Designing a minibinder for orotidine 5'-phosphate decarboxylase

The target is orotidine 5'-phosphate decarboxylase from Actinomycetota, an enzyme of pyrimidine synthesis. The site combines an acidic stretch near its N-terminus, including an exposed strand, with helices bearing both hydrophobic and charged side chains.

Target sequence: MTDKYESLDELFEDEEFEVSEESQDNVPPEVKSRLALALDVDDLIDARRLAGSLFDFFGTVKVGLELYAASGPDSVGVFTEAGFDVFCDLKLHDIPTTVHKAARVVGSVGARWVTAHVAGGEEMLKVAVEGLREGAESVGLPAPGVLGVTVLTSETVENQETIVSRCETALKAGCEGIICAAPDLEVTSKFSDKLIRVVPGLRMAGSESHDQVRVATPLEAISGGADILVIGRMITEAENPTDAAEELVSELLG

Starting binder, 65 residues: MRRRRRYRSAGMSVVERGRTLWVELPADDPRVYDTLVRLLDNGFNVRVITSKDGRVVAFFAVARR

Predicted complex (target, then binder):
């Protein structure tokens, strides 16, 4: 039987470590809890380094198809053990049996949320909710939630009845929330007391948009009622991601 | 108060949080094998992760029990 170590000096007795503190909790919890960092990379070590450098600013990391395809369920566990909530953005869409089994795995590895397409129907969403909870329960974790994907960014929504109908389906199925675009925050506001609203596709205030449809800033999305902001390239591709994150938090604090 | 510390020694980097260790080393570092063995002998479940280019190895170690 191996003995449990009591310190890193005992475990690595041949090493003389230089020590630094990586974390200070200077960002108010109510701001940090609203921010999800999109880890849109295909290398888990790079993702871990990026998330670690931004730990003070984000309570959540988002693991999408690229990172999940590269690293599988380890791309969830690594971040839950690092102290993040994990938003597992897989956009599940398959027959109910398959979705149920996939969601159970995602729950068992500690995801806080998983996404599933509302277009897959109420039955599929219900078993996603059930599977995710079963997986988390099997390892003694608190109940996680399914987020219903109501639109794709490439989809043109020609009437608001479709968005409202999709939110109703997500609610009936037991989803905790929805993924929606910032322009849809007004029409979805009647669900705000029952569904959290997670908003991607934002840009920094003052960034130029030469020939694009106007996109919301983080502050505009919060003012419109977003519960969670998904933050990606505006921070991760900045010249200095930490400085960009500081600027974002400062703007949200007002 | 929750704190995260980074420990560095000659190209090895260790981040400790609760019952987990995240250890990074150059993949060709002579300490790689001994590090893995030490973690296993001290009751960790270890996942071995390599960078896409194969130049860095990380040990994601979670203490049993």
């Amino acid at each position: 039987m191996t003995d449990k170590y009591e310190s890193l000096d005992e475990l690595f007795e041949d090493e003389e470590f230089e020590v630094s503190e990586e974390s200070q909790d200077n960002v108010p919890p109510e701001v940090k809890s609203r921010l999800a960092l999109a880890l849109d990379v295909d290398d888990l070590i790079d993702a871990r380094r990026l998330a670690g450098s931004l730990f003070d600013f984000f309570g959540t990391v988002k693991v999408g198809l690229e990172l999940y395809a590269a690293s599988g369920p380890d791309s969830v566990g690594v971040f839950t053990e690092a102290g993040f909530d994990v938003f597992c953005d897989l956009k599940l869409h398959d027959i109910p049996t398959t979705v149920h089994k996939a969601a159970r795995v995602v729950g068992s590895v500690g995801a806080r949320w998983v996404t599933a397409h509302v277009a897959g129907g109420e039955e599929m969403l219900k078993v996603a909710v059930e599977g995710l909870r079963e997986g988390a329960e099997s390892v003694g974790l608190p109940a996680p939630g399914v987020l219903g994907v109501t639109v794709l960014t490439s989809e043109t929504v020609e009437n608001q009845e479709t968005i409202v109908s999709r939110c109703e389906t997500a609610l009936k199925a037991g989803c905790e929330g929805i993924i929606c675009a910032a322009p849809d925050l007004e029409v979805t506001s009647k669900f705000s007391d029952k569904l959290i609203r997670v908003v991607p596709g934002l840009r920094m205030a003052g960034s130029e948009s030469h020939d694009q449809v106007r996109v919301a800033t983080p502050l505009e999305a919060i003012s419109g009622g977003a519960d969670i902001l998904v933050i990606g390239r505006m921070i991760t591709e900045a010249e200095n991601p930490t400085d960009a994150a500081e600027e974002l938090v400062s703007e949200l604090l007002g | 108060m929750r704190r995260r510390r980074r420990y560095r020694s000659a190209g090895m980097s260790v981040v400790e949080r609760g019952r987990t260790l995240w250890v990074e080393l150059p993949a060709d570092d002579p300490r790689v094998y001994d590090t893995l063995v030490r973690l296993l002998d001290n009751g960790f479940n270890v996942r071995v992760i390599t960078s896409k280019d194969g130049r860095v190895v990380a040990f994601f170690a979670v203490a049993r029990r």

All structures and binding effects here are computed estimates that only experiments could confirm. Each round makes two swaps in the working design, the best binder so far, so neither swap can take sole credit or blame. Swapped residues always belong to the binder, and the partners they contact belong to the target.

Q: In round 1, which way does Arg4→Met/Thr20→Ser shift affinity? Arg4 touches target Glu22 and Phe55 and lies near Arg48; Thr20 rests on Glu81.

A: Upward; affinity likely rises, and this becomes the working design. Met4 packs against Glu21 and Phe55 and pairs its backbone with Ser23, while the binder's Ser20 still touches Glu81. Removing a positive charge near Arg48 probably relieves repulsion.

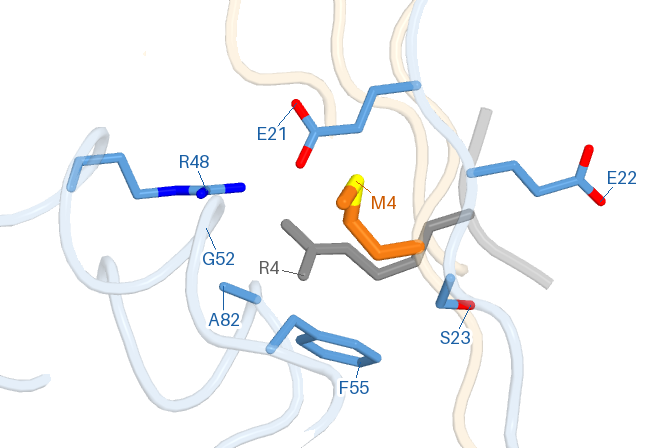
Arg4→Met near target Ser23, Arg48 and Phe55, with the old side chain gray, the new one orange and target residues blue. The close-ups each come from a single predicted structure, whose polar contacts are dashed; a bond that most other predictions lack is treated as absent in the text.

Q: In round 2, is the interaction likely to be reinforced by Arg8→Ser/Glu24→Arg? Arg8 hydrogen-bonds to target Glu18 and Ser20; Glu24 forms a salt bridge with Arg49.

A: No, likely severely undermined. No reliable pose emerges. Arg24 would face Arg49, plausibly turning attraction into repulsion.

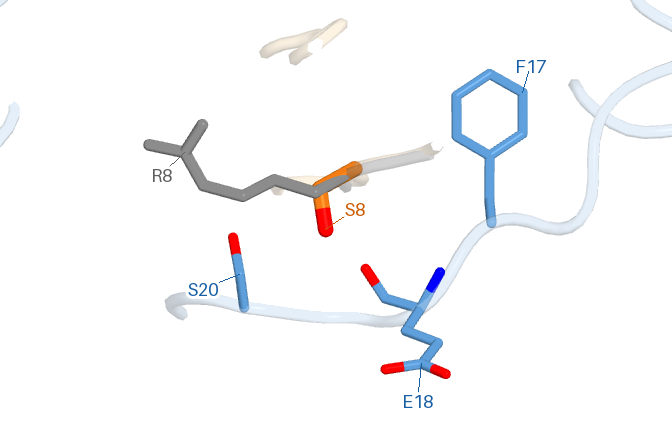
Arg8→Ser overlaid on the working design's pose, beside target Glu18 and Ser20.

Q: In round 3, would I regret ordering Met4→Leu/Glu16→Asn? Met4 contacts target Glu21, Ser23 and Phe55; Glu16 hydrogen-bonds to Tyr5 and touches Leu8.

A: Probably; predicted binding gets worse. The binder shifts, Leu4 keeps only Phe55, and Asn16 bonds to Tyr5's backbone. Branched leucine may fit less comfortably than flexible methionine.

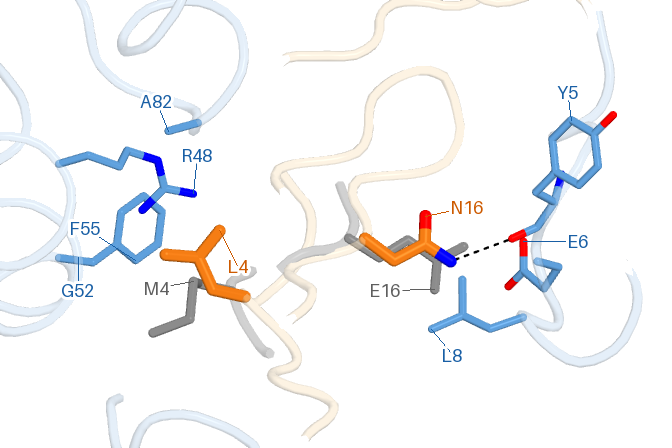
Met4→Leu/Glu16→Asn with target Tyr5, Leu8 and Phe55.

Q: In round 4, which way does Arg6→His/Val14→Glu move affinity? Arg6 pairs with the target strand and forms a salt bridge with Glu21; Val14 packs against Leu8 and Phe17.

A: Downward; affinity likely drops sharply. The complex cannot be placed with confidence. Burying a carboxylate against hydrophobic Leu8 and Phe17 is a plausible cause.

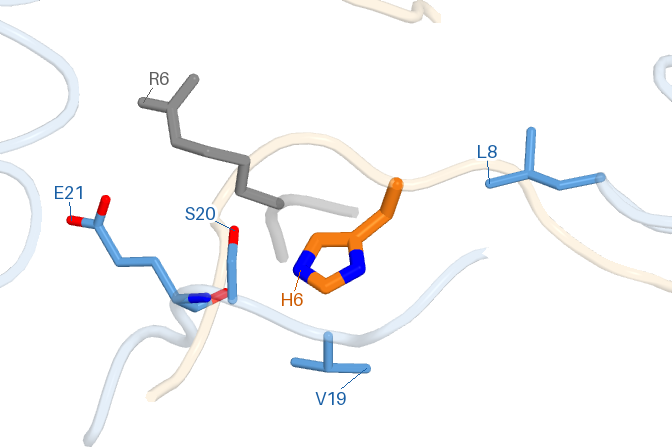
Arg6→His overlaid on the working design's pose, beside target Ser20 and Glu21.

Q: In round 5, is Arg8→Glu/Val62→Phe likely to reinforce the interaction? Arg8 contacts target Glu18 and Ser20; Val62 touches Glu81.

A: No, likely left much as is, and the working design stays. Glu8 keeps the same contacts, while Phe62 finds no steady partner. Position 8 apparently tolerates either charge, perhaps because strand pairing uses its backbone.

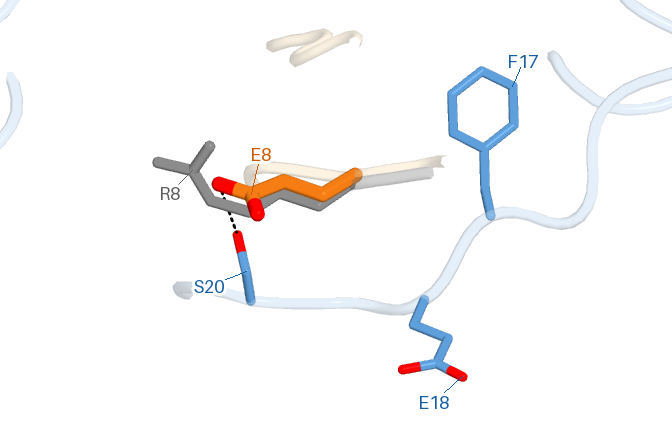
Arg8→Glu beside target Glu18 and Ser20.

Q: In round 6, is Arg2→Tyr/Trp22→Glu an order I'd regret? Arg2 bonds to the backbone of target Phe55, Phe58 and Gly83; Trp22 covers Ile45, Arg48 and Val78.

A: Probably; predicted binding gets far worse. Tyr2 keeps only packing against Phe55. The binder's new Glu22 forms a salt bridge with Arg48 but leaves Ile45 and Val78, seemingly a poor trade.

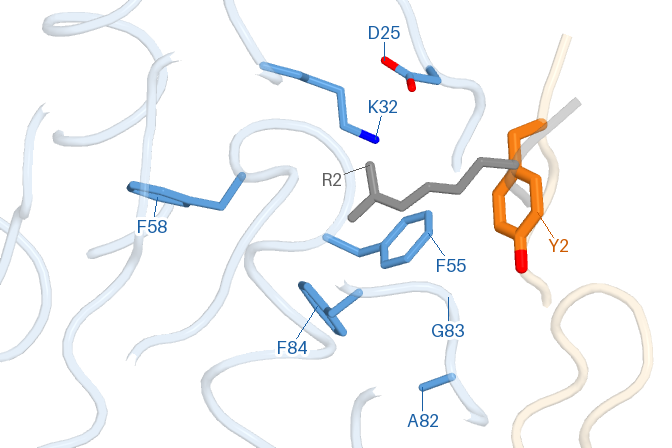
Arg2→Tyr near target Phe55, Phe58 and Gly83.

Q: In round 7, where does Arg6→Phe/Arg8→Lys take affinity? Both arginines pair with the target strand, Arg6 also forming a salt bridge with Glu21 and Arg8 a hydrogen bond with Ser20.

A: Upward; affinity likely rises, and both swaps carry forward. The strand pairing survives, Phe6 packs against Glu21 and Gly52, and Lys8 rests on target Ser20. Glycine's lack of a side chain may let the ring settle against the helix, outweighing the lost salt bridge.

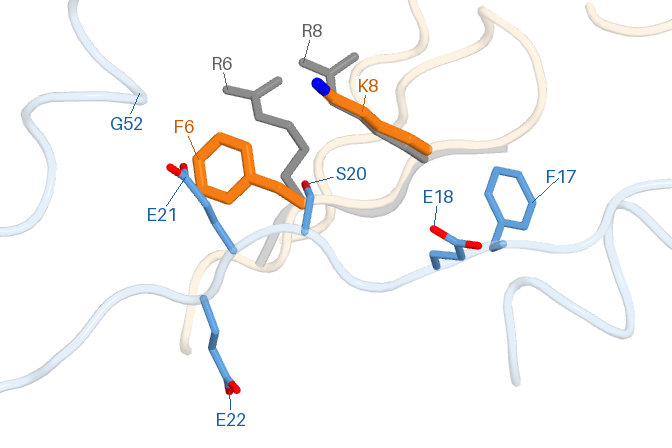
Arg6→Phe/Arg8→Lys with target Glu18, Ser20, Glu21 and Gly52.

Q: In round 8, does Arg17→Ser/Phe60→Asp reinforce the interaction? Arg17 lies across target Phe55, Ala82 and Gly83; Phe60 covers Gly77, Val78 and Glu81.

A: No, likely greatly undermined. Ser17 keeps only a bond to Ala82's backbone, and Asp60 touches Val78 but sits near the like-charged Glu81. Lost packing and repulsion probably combine.

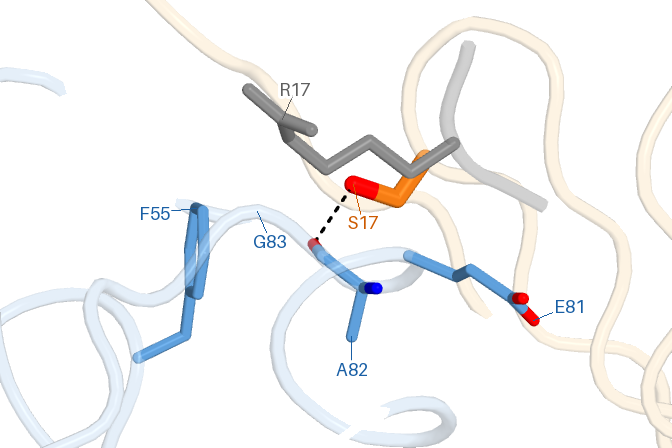
Arg17→Ser near target Phe55, Ala82 and Gly83.

Q: In round 9, would I regret Met4→Glu/Arg38→Gly? Met4 now contacts target Ser23, Gly52, Phe55 and Ala82; Arg38 touches Leu11 and Phe12 and forms a salt bridge with Asp14.

A: Probably; binding is predicted to weaken. Glu4 trades its contacts for a salt bridge with Arg48, and Gly38 only grazes Leu11. The new charge pair seems insufficient compensation, and glycine may also loosen the binder's helix.

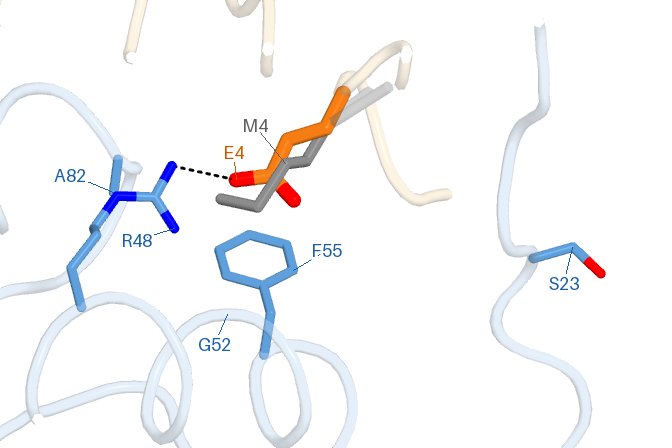
Met4→Glu near target Arg48, Phe55 and Ala82.

Q: In round 10, which way does Arg5→Leu/Arg31→Lys shift affinity? Arg5 forms a salt bridge with target Glu22, and Arg31 with Glu15.

A: Downward; affinity likely falls steeply. Lys31 keeps its salt bridge, but Leu5 merely touches Glu21, and the binder's Met4 switches its backbone pairing from Ser23 to Glu22. Arg5 may help keep the strands aligned.

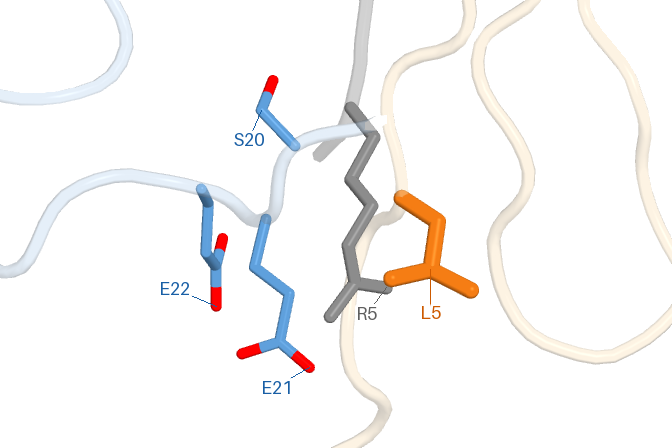
Arg5→Leu beside target Glu21 and Glu22.

Q: In round 11, is the interaction reinforced by Met4→Asp/Phe60→Tyr? Met4 contacts target Ser23, Gly52, Phe55 and Ala82; Phe60 covers Gly77, Val78 and Glu81.

A: No, likely badly undermined. No dependable pose is found. Short, charged aspartate may suit methionine's hydrophobic niche poorly, and tyrosine's hydroxyl may crowd the target helix.

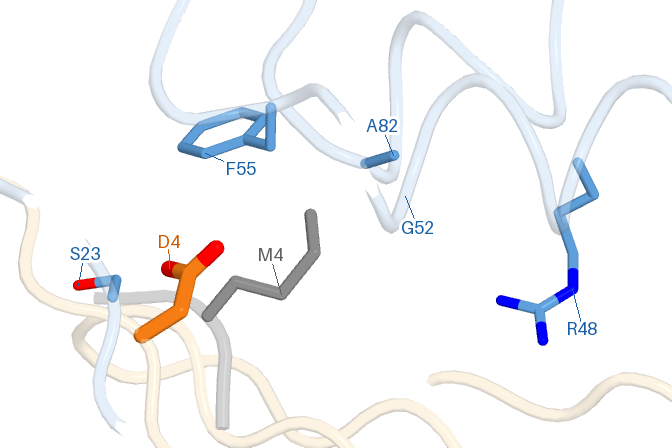
Met4→Asp overlaid on the working design's pose, near target Gly52, Phe55 and Ala82.

Q: In round 12, would I regret ordering Trp22→Tyr/Arg47→Asp? Trp22 spans target Ile45, Arg48 and Val78; Arg47 forms a salt bridge with Asp74.

A: Probably; expected binding is far worse. Tyr22 reaches only Arg48, and Asp47 faces Asp74. A smaller ring and opposing negative charges could both contribute.

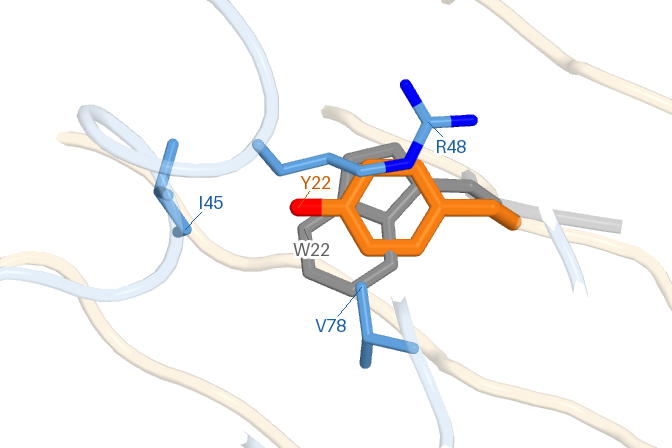
Trp22→Tyr with target Ile45, Arg48 and Val78.

Q: In round 13, how does Met1→Asn/Glu16→Met move affinity? Met1 brushes target Asp25; Glu16 hydrogen-bonds to Tyr5.

A: In neither direction; affinity is likely about unchanged, so neither swap is kept. Asn1 grazes Thr2 and Met16 grazes Leu8. The bond to Tyr5 appears dispensable.

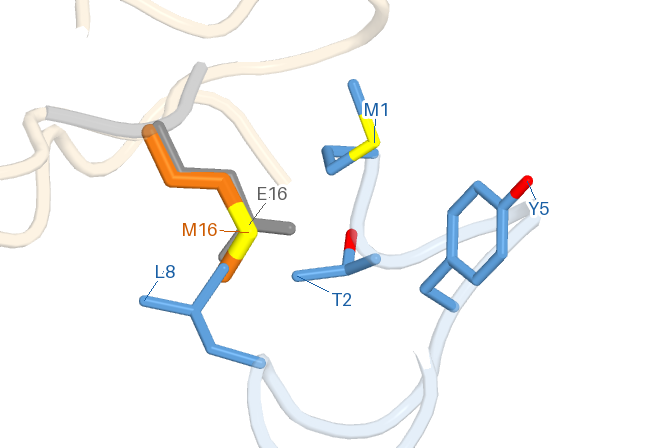
Glu16→Met near target Tyr5 and Leu8.

Q: In round 14, is Met4→Leu/Arg38→Leu likely to reinforce the interaction? Met4 contacts target Ser23, Gly52, Phe55 and Ala82; Arg38 engages Leu11, Phe12 and Asp14.

A: No, likely undermined. Leu4 keeps Ser23 and Phe55 but misses Gly52 and Ala82. Leu38 keeps the packing but loses the Asp14 salt bridge and a bond to Leu11's backbone. Hydrophobicity alone seems insufficient.

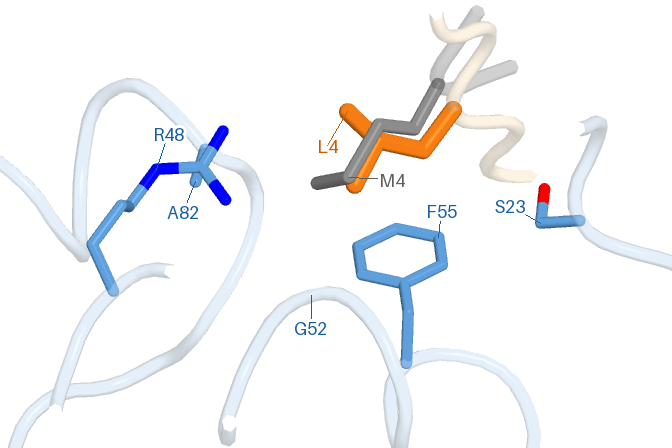
Met4→Leu near target Gly52, Phe55 and Ala82.

Q: In round 15, is Ser20→Met/Phe60→Lys an order I'd regret? The binder's Ser20 bonds to the backbone of target Glu81; Phe60 covers Gly77, Val78 and Glu81.

A: Probably; predicted binding gets much worse. The pose becomes too uncertain to read. Methionine cannot replace serine's hydroxyl, and lysine probably substitutes poorly for a flat ring, even with Glu81 nearby.

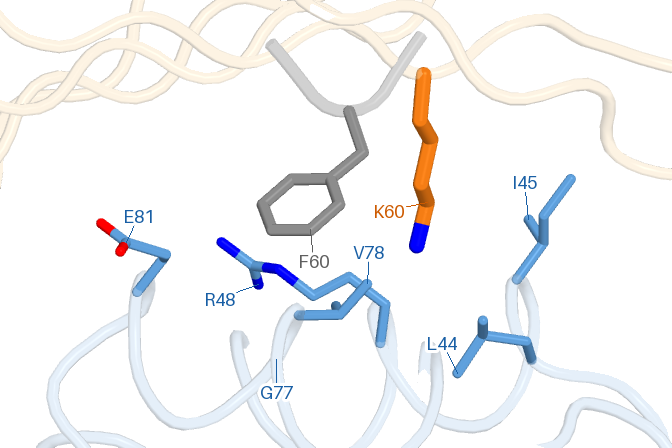
Phe60→Lys overlaid on the working design's pose, near target Gly77, Val78 and Glu81.

Q: In round 16, which way does Arg31→Gln/Arg65→Lys shift affinity? Arg31 forms a salt bridge with target Glu15; Arg65 has no steady partner.

A: Downward; affinity likely drops. Gln31 offers Glu15 only a neutral hydrogen bond, and Lys65 also lacks a partner. Losing positive charge beside this acidic loop is the likelier cause.

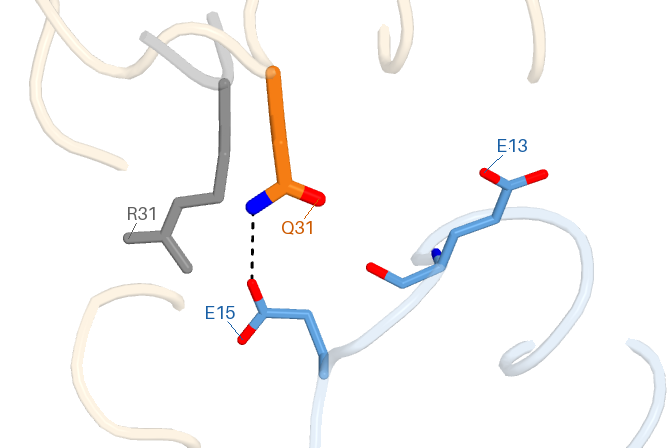
Arg31→Gln near target Glu13 and Glu15.

Q: In round 17, does Trp22→Glu/Arg65→Thr reinforce the interaction? Trp22 covers target Ile45, Arg48 and Val78; Arg65 makes no lasting contact.

A: No, likely heavily undermined. The binder's Glu22 again pairs with Arg48 and abandons the hydrophobic residues. With Thr65 making no steady contact, the missing tryptophan is the main suspect.

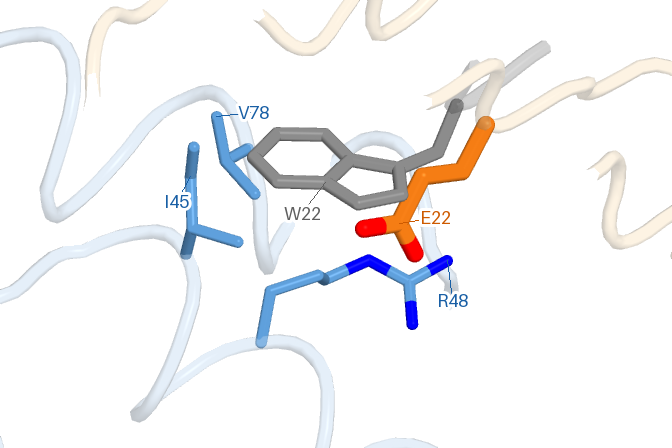
Trp22→Glu with target Ile45, Arg48 and Val78.

Q: In round 18, would I regret ordering Ala10→Arg/Arg17→Tyr? Ala10 has no steady partner; Arg17 packs against target Phe55, Ala82 and Gly83 and bonds to Ala82's backbone.

A: No, predicted binding improves, and both swaps are kept. Arg10 adds a salt bridge with Glu15, while Tyr17 keeps the packing without the hydrogen bond. Extra positive charge at the acidic loop and a ring beside Phe55 may both help.

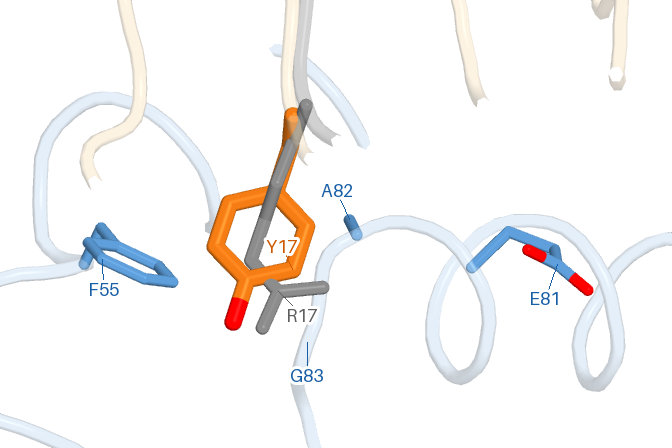
Arg17→Tyr near target Phe55, Ala82 and Gly83.

The best design overall carries Arg4→Met/Arg6→Phe/Arg8→Lys/Ala10→Arg/Arg17→Tyr/Thr20→Ser. It is predicted to bind far better than the start, with a confidently modelled interface.

Final binder: MRRMRFYKSRGMSVVEYGRSLWVELPADDPRVYDTLVRLLDNGFNVRVITSKDGRVVAFFAVARR

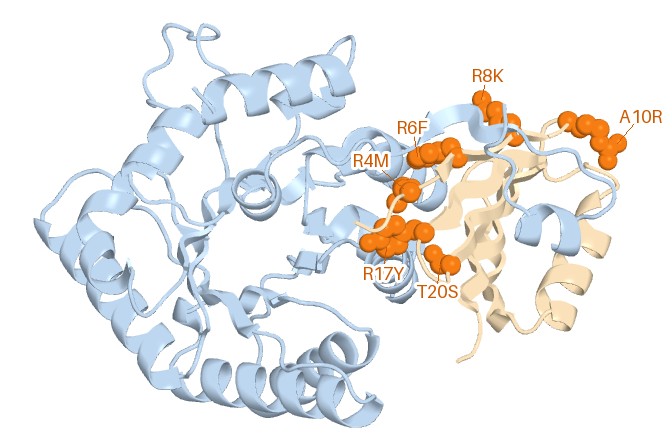
The final complex, with the target pale blue, the binder pale orange and side chains that differ from the start as orange spheres.

What does this target want? The predictions favor a binder whose backbone at positions 4, 6 and 8 pairs with the target from Glu18 to Ser23. They also favor broad hydrophobic coverage: binder Trp22 over target Ile45 and Val78, Phe60 over Gly77 and Val78, and Val14 against Leu8 and Phe17. Around target Gly52, Phe55 and Ala82, they prefer flexible methionine at binder position 4 and aromatic rings at 6 and 17.

Matched charges complete the predicted interface: binder Arg5 with target Glu22, Arg10 and Arg31 with Glu15, Arg38 with Asp14, Arg47 with Asp74, and Glu24 with Arg49. Binder positions 1, 8, 16 and 62 look more forgiving.

Since swaps come in pairs, these preferences remain inferences. The predictions argue against facing like charges, shortening the long side chains at binder positions 17 and 38, replacing Trp22 or Phe60 even with tyrosine, and trading hydrophobic packing for a salt bridge to target Arg48.